An arginine or lysine presents a binder with two chemical demands: a positive tip that needs a partner or water, and a hydrocarbon stem that can be buried. This site, on an excisionase-family DNA binding domain protein from Caldicellulosiruptor acetigenus, mixed several such residues with leucines and isoleucines, so an antibody Fv had to accommodate charge and nonpolar surface side by side.

Target sequence: MEIINLQKQREKIKRATYNIEEIAKLLGVSYKLASKLVHSKGFPKIQIGRRILVPKDLFWDWLKTNPEIKI

Starting Fv: VH: EVQLVQSGAEVKKPGESLKISCKGSGYDFSKYEYGWVRQMPGKGLEWMGFIKPRSDEINYAPSFQGQVTISADKSISTAYLQWSSLKASDTAMYYCARGYDDFSDDYIYSWGQGTLVTVSS VL: DIQMTQSPSSLSASVGDRVTITCRASQSISNFLAWYQQKPGKAPKLLIYAASTLQSGVPSRFSGSGSGTDFTLTISSLQPEDFATYYCQQRLNLPDTFGQGTKVEIK

Backbone model:
């Protein structure tokens, strides 16, 4: 099929990314602290309109090189 | 049932302050964003801004920046819209709206019943 | 800011008519578009989100189509309870702009 359903494409992207709430749970920190981290310079993120998404593979790679999270 | 209940109608004079409320019940209040929408008499819907109570992120539409204050109190599951000095042009219906800001599900899920604000001499 | 322009501003129709309302964005919003119905004295009600996904409990005579900049709300067979004002809203970029509305009146 050559026609791509935009909503299904958005759902696929969502499954491949973390949102800020998920980052907070993964790191065991408050939502507010996770939001500050995700907005910081150098944190792996994609901005689509008003939304910030964190590619799952890039997050785990980032965590390997940042074992002590300083905000 | 999930409900947003707004404070009652207000009749005010120019220059007075006002804080109207929107109380959410039946769900995890902090999970969502709360927007305010103005509807002047006989006119359409105008997005004013929102708050995400969990992060304290607040955004205003440019025409409302500096004109109103949006806030929330998580401990009582309530969002607020307030004016420090009302103008006659603030006469309108004000709706609060609960939104779900997810990349694949990004819509206003529910609306409050509205608060009519009348500002006249 | 993304401008949302609805057409027509108002229309008159009879029960059973097929009604089409359009919404145009000043730049692409992908499918980040919602449709709302508002009756006099009542809060708006969500009809359609993601341009074409029907909200639970909304009658199947309502449908949405389009992507990018051009969107359509269709009522396949207008019912007495459908006389209302309809709004589109984009939700891609802040501010989350509404269209100016389309009033559907009984002929």
């Amino acid at each position: 099929m050559e026609i791509i359903n935009l909503q299904k494409q958005r759902e696929k992207i969502k499954r491949a990314t973390y949102n800020i709430e998920e980052i907070a749970k993964l790191l065991g920190v408050s939502y507010k602290l996770a939001s500050k981290l995700v907005h910081s310079k150098g944190f792996p993120k994609i901005q689509i309109g008003r939304r910030i998404l964190v590619p799952k593979d890039l997050f785990w790679d980032w965590l390997k090189t940042n074992p002590e999270i300083k905000i | 049932e999930v409900q947003l209940v707004q404070s009652g109608a207000e009749v005010k004079k120019p220059g007075e302050s006002l804080k109207i409320s929107c109380k959410g019940s039946g769900y995890d209040f902090s999970k969502y964003e709360y927007g305010w929408v103005r509807q002047m008499p006989g006119k359409g819907l105008e997005w004013m801004g929102f708050i995400k109570p969990r992060s304290d992120e607040i955004n205003y539409a440019p025409s409302f920046q500096g004109q109103v204050t949006i806030s929330a109190d998580k401990s009582i599951s309530t969002a607020y819209l307030q004016w420090s000095s009302l103008k006659a042009s603030d006469t309108a219906m004000y709706y609060c709206a609960r939104g779900y800001d997810d990349f694949s599900d990004d819509y206003i899920y529910s609306w409050g019943q509205g608060t009519l604000v009348t500002v006249s001499s | 800011d993304i401008q949302m322009t609805q057409s027509p501003s108002s229309l008159s129709a009879s029960v059973g008519d097929r009604v089409t309302i359009t919404c145009r964005a000043s730049q692409s919003i992908s499918n980040f578009l919602a449709w709302y119905q508002q009756k006099p004295g009542k809060a708006p009600k969500l009809l359609i989100y993601a341009a074409s996904t029907l909200q639970s409990g909304v009658p199947s005579r309502f449908s949405g189509s389009g992507s990018g900049t051009d969107f359509t709300l269709t009522i396949s067979s207008l019912q007495p309870e459908d006389f209302a004002t309809y709004y589109c809203q984009q939700r891609l970029n802040l501010p989350d702009t509404f269209g100016q509305g389309t009033k559907v009146e009984i002929k």

All structures and binding outcomes here were computed, and none was measured. Heavy and light chain residues carry the prefixes H: and L:, target residues carry none, and numbering is sequential along each chain. Each round modified the parent sequence, the best design up to that point.

Round 1 combined H:phenylalanine 103 to serine, L:arginine 91 to serine and L:asparagine 93 to lysine. H:Phe103, in CDR-H3, had packed against Arg10, Ile13, Ile48, Arg51 and Leu53. In CDR-L3, L:Arg91 had hydrogen-bonded through its backbone to Arg51, and L:Asn93 had grazed Gly49 and Arg50. Judged against the parent sequence, the trio conferred diminished predicted binding. The pose shifted and all three new residues made little or no contact, leaving the blame unassigned.

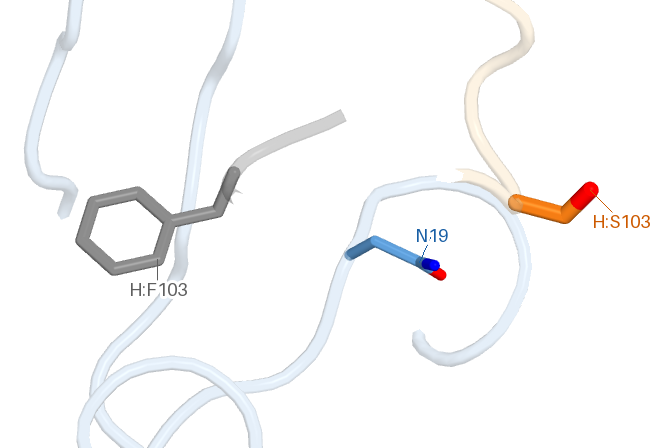
H:Phenylalanine 103 to serine near Asn19, with the old binder overlaid on the new pose, the old side chain gray, the new orange and target residues blue. The close-ups each come from a single predicted structure, whose polar contacts are dashed; some don't hold up in repeat predictions, and the text doesn't count them.

Round 2 changed H:serine 55, H:aspartate 102 and L:leucine 92 each to asparagine. They had respectively touched Tyr31, salt-bridged Lys14 and packed against Ile48 and Gly49. Predicted binding worsened sharply. No reliable pose emerged, so contacts could not explain the loss.

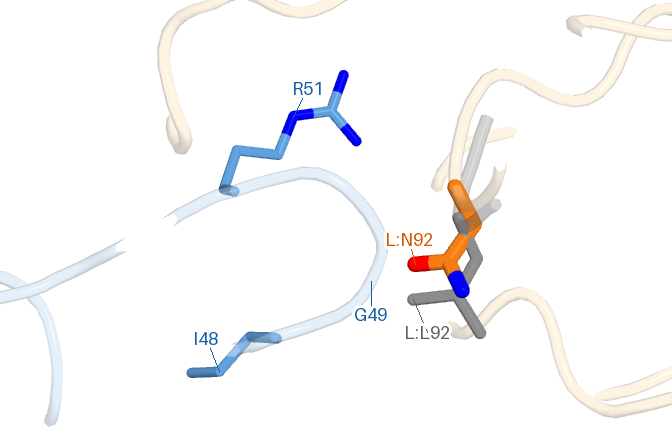
L:Leucine 92 to asparagine, with Ile48, Gly49 and Arg51.

Round 3 made H:aspartate 101 to serine, L:arginine 91 to serine and L:leucine 92 to tyrosine. H:Asp101 had salt-bridged both Arg50 and Arg51, beside the light chain contacts already described. The variant was predicted to engage the target less strongly than its parent. L:Tyr92 packed against Ile48, but L:Ser91 only brushed the target and H:Ser101 lost hold, plausibly leaving the arginine pair short of countercharge.

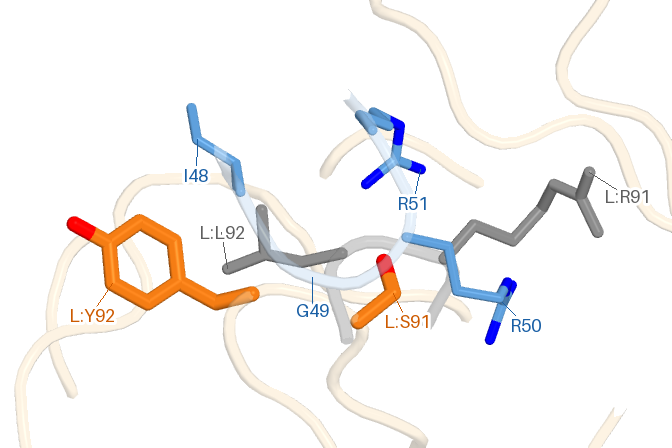
L:Leucine 92 to tyrosine and L:arginine 91 to serine, with Ile48, Gly49, Arg50 and Arg51.

Round 4 tested L:leucine 92 to tyrosine alone, where leucine had covered Ile48 and Gly49 and bonded backbone to backbone with Arg50. The substitution was a predicted improvement and entered the parent sequence. Tyrosine kept those contacts and added hydrogen bonds to the Gly49 backbone and, through its own backbone, to Arg51. Glycine leaves the main chain exposed, which probably suited a flat ring. Round 3's loss thus likely arose from the serines.

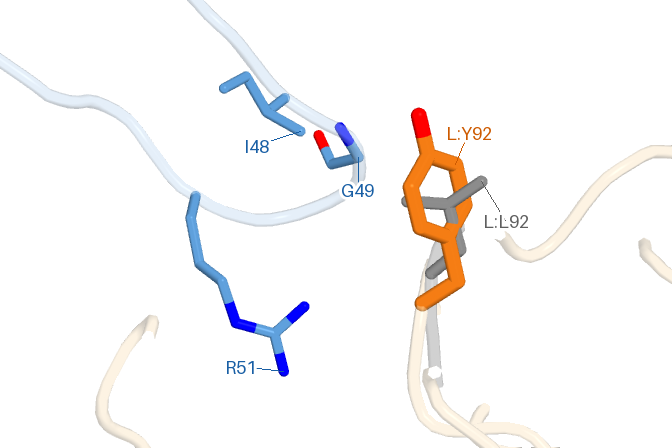
L:Leucine 92 to tyrosine, with Ile48, Gly49 and Arg51.

Round 5 introduced H:arginine 54 to asparagine, H:aspartate 101 to lysine and L:tyrosine 92 to arginine. The old residues had paired with Glu21, paired with Arg50 and Arg51, and covered Ile48 and Gly49, respectively. Together the substitutions greatly diminished predicted binding, and no credible pose remained. Placing positive charges near the target's arginines may have contributed.

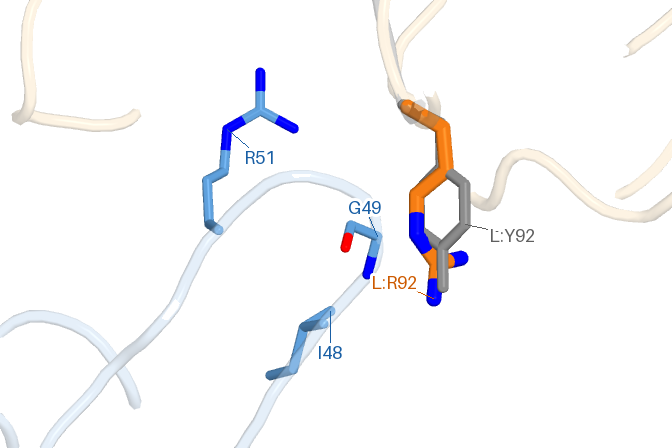
L:Tyrosine 92 to arginine, overlaid on the parent's pose, with Ile48, Gly49 and Arg51.

Round 6, L:tyrosine 92 to phenylalanine, removed the hydroxyl from the ring lying on Ile48 and Gly49. Predicted binding held about level, and tyrosine stayed. Phenylalanine preserved everything except the hydrogen bond to Gly49, suggesting that the ring mattered more than the hydroxyl.

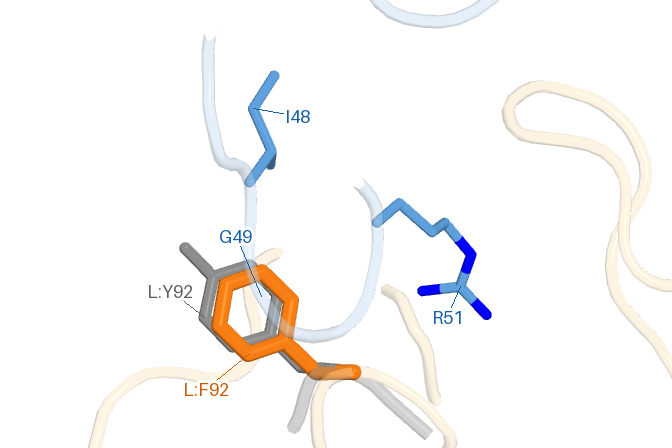
L:Tyrosine 92 to phenylalanine, with Ile48, Gly49 and Arg51.

Round 7 combined H:phenylalanine 103 to glutamate, L:arginine 91 to phenylalanine and L:asparagine 93 to leucine. These positions had supplied packing around Ile13 and Leu53, a backbone bond to Arg51 and contact with Gly49. The variant was predicted to bind far less strongly than its parent. It had no dependable pose, though burying a carboxylate among nonpolar groups would be expected to cost energy.

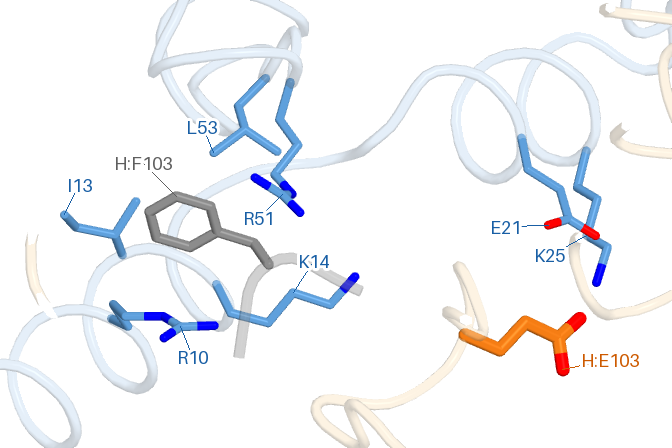
H:Phenylalanine 103 to glutamate, overlaid on the parent's pose, with Arg10, Ile13, Lys14, Glu21, Lys25, Arg51 and Leu53.

Round 8 isolated H:phenylalanine 103 to serine, removing the ring nestled among Arg10, Ile13, Ile48, Arg51 and Leu53. This was a predicted setback. Serine merely grazed Arg51, and the bridges from H:Asp101 to Arg51 and H:Asp102 to Lys14 disappeared. The ring apparently both filled a hydrophobic patch and positioned its loop.

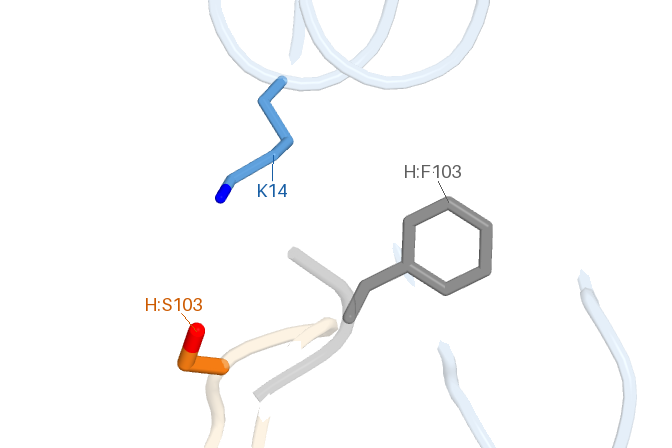
H:Phenylalanine 103 to serine near Lys14, with the old binder overlaid on the new pose.

Round 9 joined H:phenylalanine 103 to serine with H:aspartate 106 to glutamate and L:asparagine 93 to lysine. H:Asp106 had salt-bridged Arg51, and L:Asn93 had rested on Gly49. Against the parent sequence, the set conferred greatly diminished predicted binding. H:Ser103 and L:Lys93 made no lasting contact, and H:Glu106 scarcely reached Arg51 despite retaining its charge. The drop exceeded that from serine alone, implicating one or both companions.

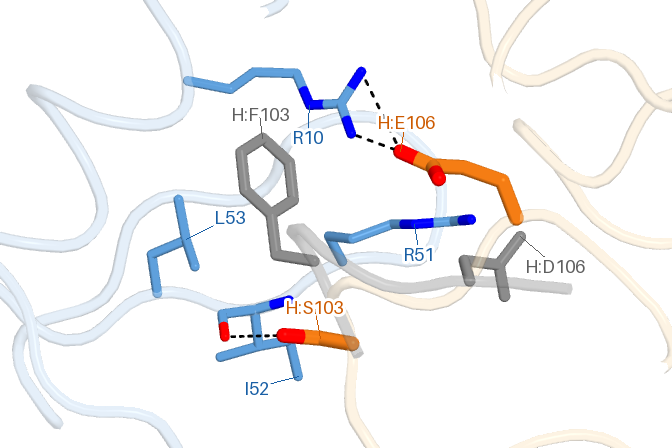
H:Phenylalanine 103 to serine and H:aspartate 106 to glutamate, with Arg10, Arg51, Ile52 and Leu53, the old binder overlaid on the new pose.

Round 10 made H:aspartate 102 to phenylalanine, L:tyrosine 92 to phenylalanine and L:asparagine 93 to lysine, altering the partner of Lys14 and two residues lying on Gly49. Predicted binding worsened markedly. All three still packed against the target, but position 102 lost its salt bridge. Since L:Phe92 alone had been neutral, that lost bridge or the added positive charge was the likelier cause.

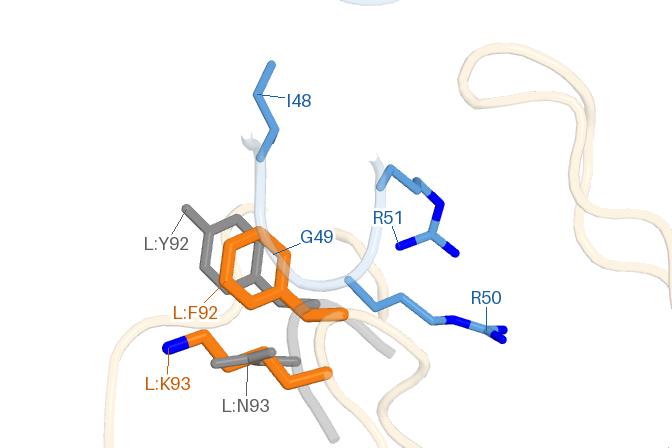
L:Tyrosine 92 to phenylalanine and L:asparagine 93 to lysine, with Ile48, Gly49, Arg50 and Arg51.

Round 11 brought H:glutamate 33 to serine, H:aspartate 102 to glutamate and L:serine 30 to glutamate. The old acids had bridged Arg50 and Lys14, while L:Ser30 had brushed Leu6. The variant was predicted to engage the target much less strongly. H:Ser33 lost contact, H:Glu102 hydrogen-bonded to Tyr31 instead, and L:Glu30 grazed Ile48. Losing both bridges may have unsettled the interface.

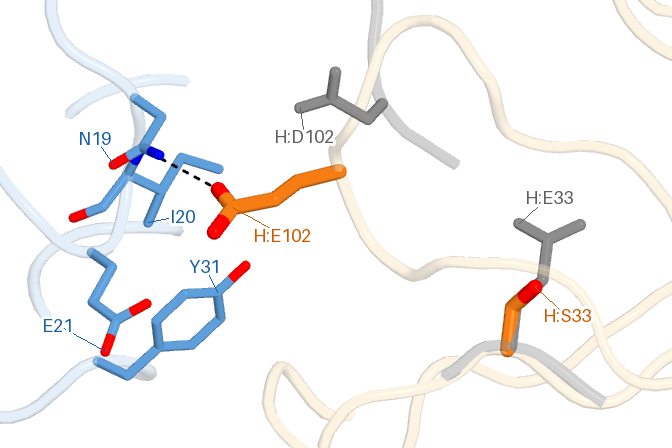
H:Aspartate 102 to glutamate and H:glutamate 33 to serine, with Asn19, Ile20, Glu21 and Tyr31, the old binder overlaid on the new pose.

Round 12 changed H:serine 104 to glutamate. Serine had packed against Glu11 and Lys14, its backbone bonded to Gln7. The substitution was a setback for predicted binding. Glutamate retained only the Lys14 packing, perhaps because it was too large or was repelled by Glu11.

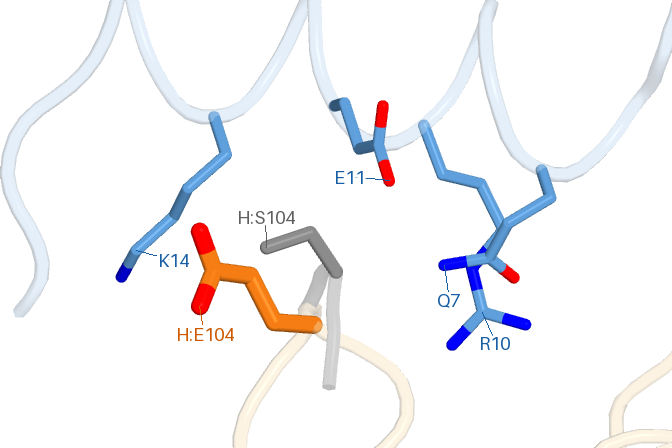
H:Serine 104 to glutamate, with Gln7, Arg10, Glu11 and Lys14.

Round 13 tried L:asparagine 31 to isoleucine in CDR-L1, where asparagine had touched Leu6 and hydrogen-bonded to Gln7 and Arg10. Relative to the parent, it diminished predicted binding. Isoleucine packed against Leu6 and Arg10, but this apparently could not repay the lost hydrogen bonds.

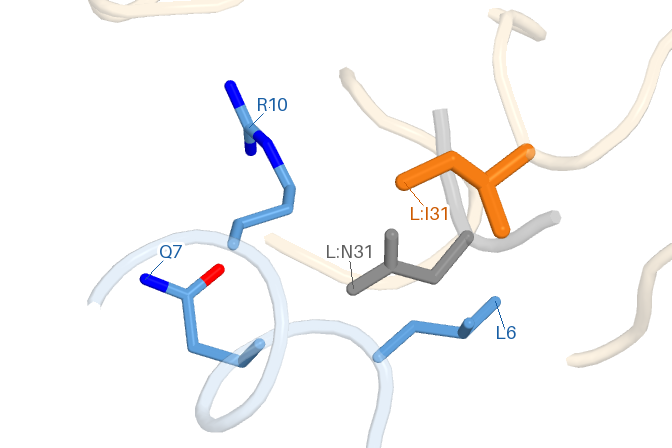
L:Asparagine 31 to isoleucine, with Leu6, Gln7 and Arg10.

Round 14, H:aspartate 106 to histidine, replaced an acid paired with Arg51. Predicted binding fell steeply. Histidine found no stable contact, and nearby H:Ser104 released Gln7 and Glu11. With round 9, this suggested that both the charge and the short reach of aspartate mattered.

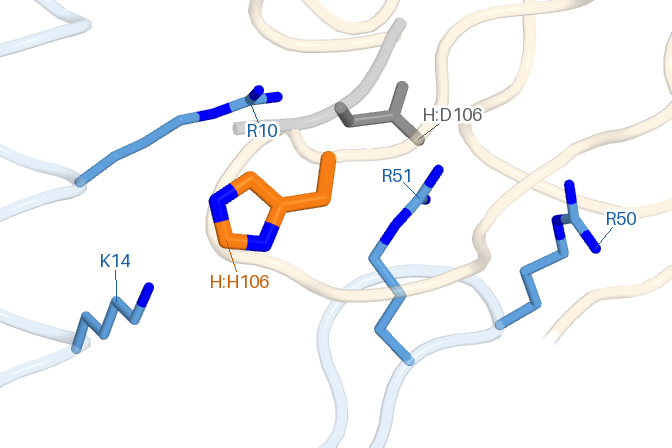
H:Aspartate 106 to histidine, with Arg10, Lys14, Arg50 and Arg51.

Round 15 tested L:arginine 91 to tyrosine. The arginine had sat near the like charge of Arg50, its backbone bonded to Arg51. The variant was predicted to bind far less strongly than its parent. Tyrosine kept the backbone bond and removed the apparent repulsion, so its own contacts did not explain the result. H:Asp102 and H:Ser104 lost contacts, hinting that the arginine had supported CDR-H3.

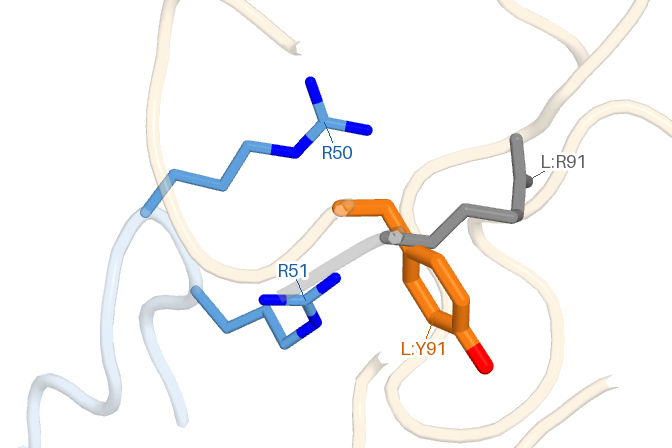
L:Arginine 91 to tyrosine, with Arg50 and Arg51.

Round 16 made H:phenylalanine 103 to histidine, changing the ring that had contacted Ile13, Ile48, Leu53 and two arginines. This was a predicted setback. Histidine kept Leu53 but moved toward Lys14, Thr17 and Asn19, hydrogen-bonding to Thr17. A smaller, polar ring seemed a poor match for the nonpolar patch.

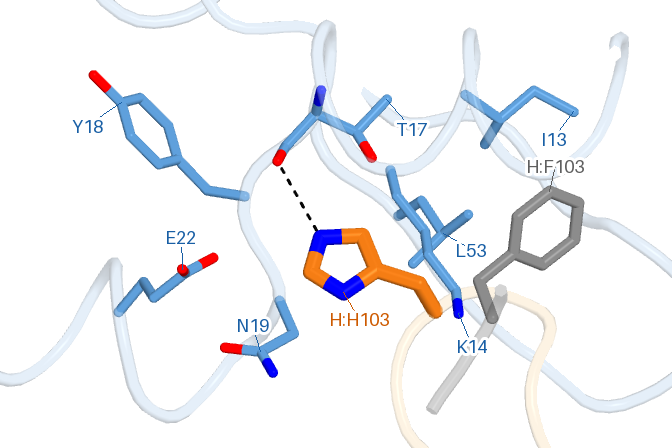
H:Phenylalanine 103 to histidine, with Ile13, Lys14, Thr17, Tyr18, Asn19, Glu22 and Leu53.

Round 17 combined H:aspartate 56 to lysine, H:phenylalanine 103 to tryptophan and L:asparagine 31 to glycine. H:Asp56 had lacked a steady partner in the parent, H:Phe103 had filled its patch, and L:Asn31 had bonded to Gln7 and Arg10. The combination conferred greatly diminished predicted binding. Tryptophan kept the ring's contacts except Arg51, while H:Lys56 and L:Gly31 held nothing. The missing asparagine bonds probably contributed, and tryptophan could not be judged separately.

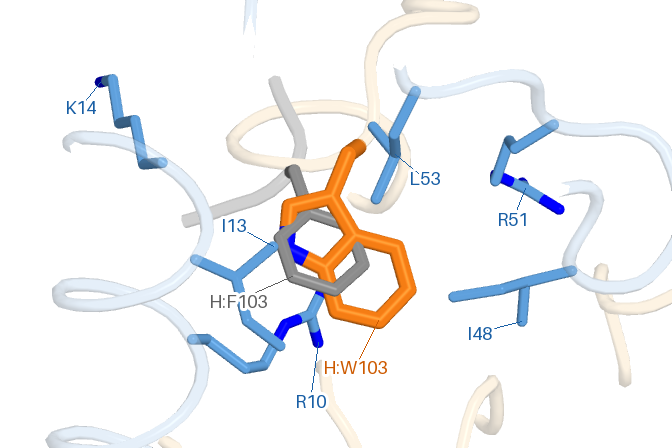
H:Phenylalanine 103 to tryptophan, with Arg10, Ile13, Lys14, Ile48, Arg51 and Leu53.

Round 18 introduced H:phenylalanine 50 to tryptophan, H:aspartate 56 to alanine and L:serine 30 to tryptophan. H:Phe50 had packed against Arg50, H:Asp56 had been unengaged, and L:Ser30 had skimmed Leu6. Predicted binding improved, and all three were carried forward. L:Trp30 spread across Leu6, Gln9, Arg10, Ile13 and Ile48, whereas H:Trp50 only grazed Arg50, H:Ala56 stayed free and H:Glu33 lost its bridge to Arg50. The broad indole packing of L:Trp30 was a plausible explanation, although no variant isolated it.

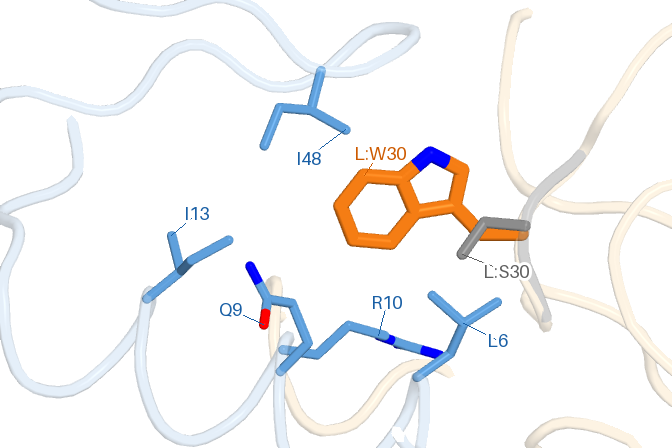
L:Serine 30 to tryptophan, with Leu6, Gln9, Arg10, Ile13 and Ile48.

That variant was the best overall, carrying H:Trp50, H:Ala56, L:Trp30 and L:Tyr92. It was predicted to bind far better than the starting Fv, with moderate confidence in the modelled interface.

Final Fv: VH: EVQLVQSGAEVKKPGESLKISCKGSGYDFSKYEYGWVRQMPGKGLEWMGWIKPRSAEINYAPSFQGQVTISADKSISTAYLQWSSLKASDTAMYYCARGYDDFSDDYIYSWGQGTLVTVSS VL: DIQMTQSPSSLSASVGDRVTITCRASQSIWNFLAWYQQKPGKAPKLLIYAASTLQSGVPSRFSGSGSGTDFTLTISSLQPEDFATYYCQQRYNLPDTFGQGTKVEIK

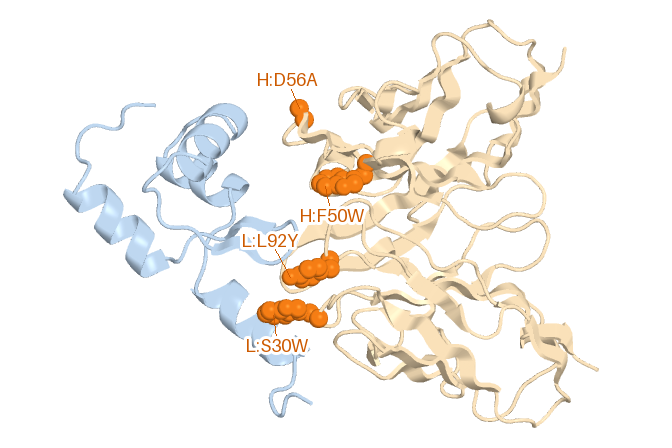
The final complex, with the target pale blue, the binder pale orange and side chains differing from the start as orange spheres.

For this target, the predictions favored aromatic rings on the nonpolar surface: H:Phe103 among Ile13, Ile48, Leu53 and the arginine stems, tyrosine or phenylalanine at L:92 over Ile48 and Gly49, and, less certainly, L:Trp30 beside Leu6. They favored short acids facing the positive charges, most clearly H:Asp106 at Arg51, with H:Asp101 at the arginine pair and H:Asp102 at Lys14 supported only by combined substitutions. They also favored keeping small H:Ser104, hydrogen-bonding L:Asn31 and, despite its charge, L:Arg91. They argued against small or polar residues at H:103, an acid at H:104, a hydrocarbon side chain at L:31 and, more tentatively, longer acids or new positive charges around the salt bridges.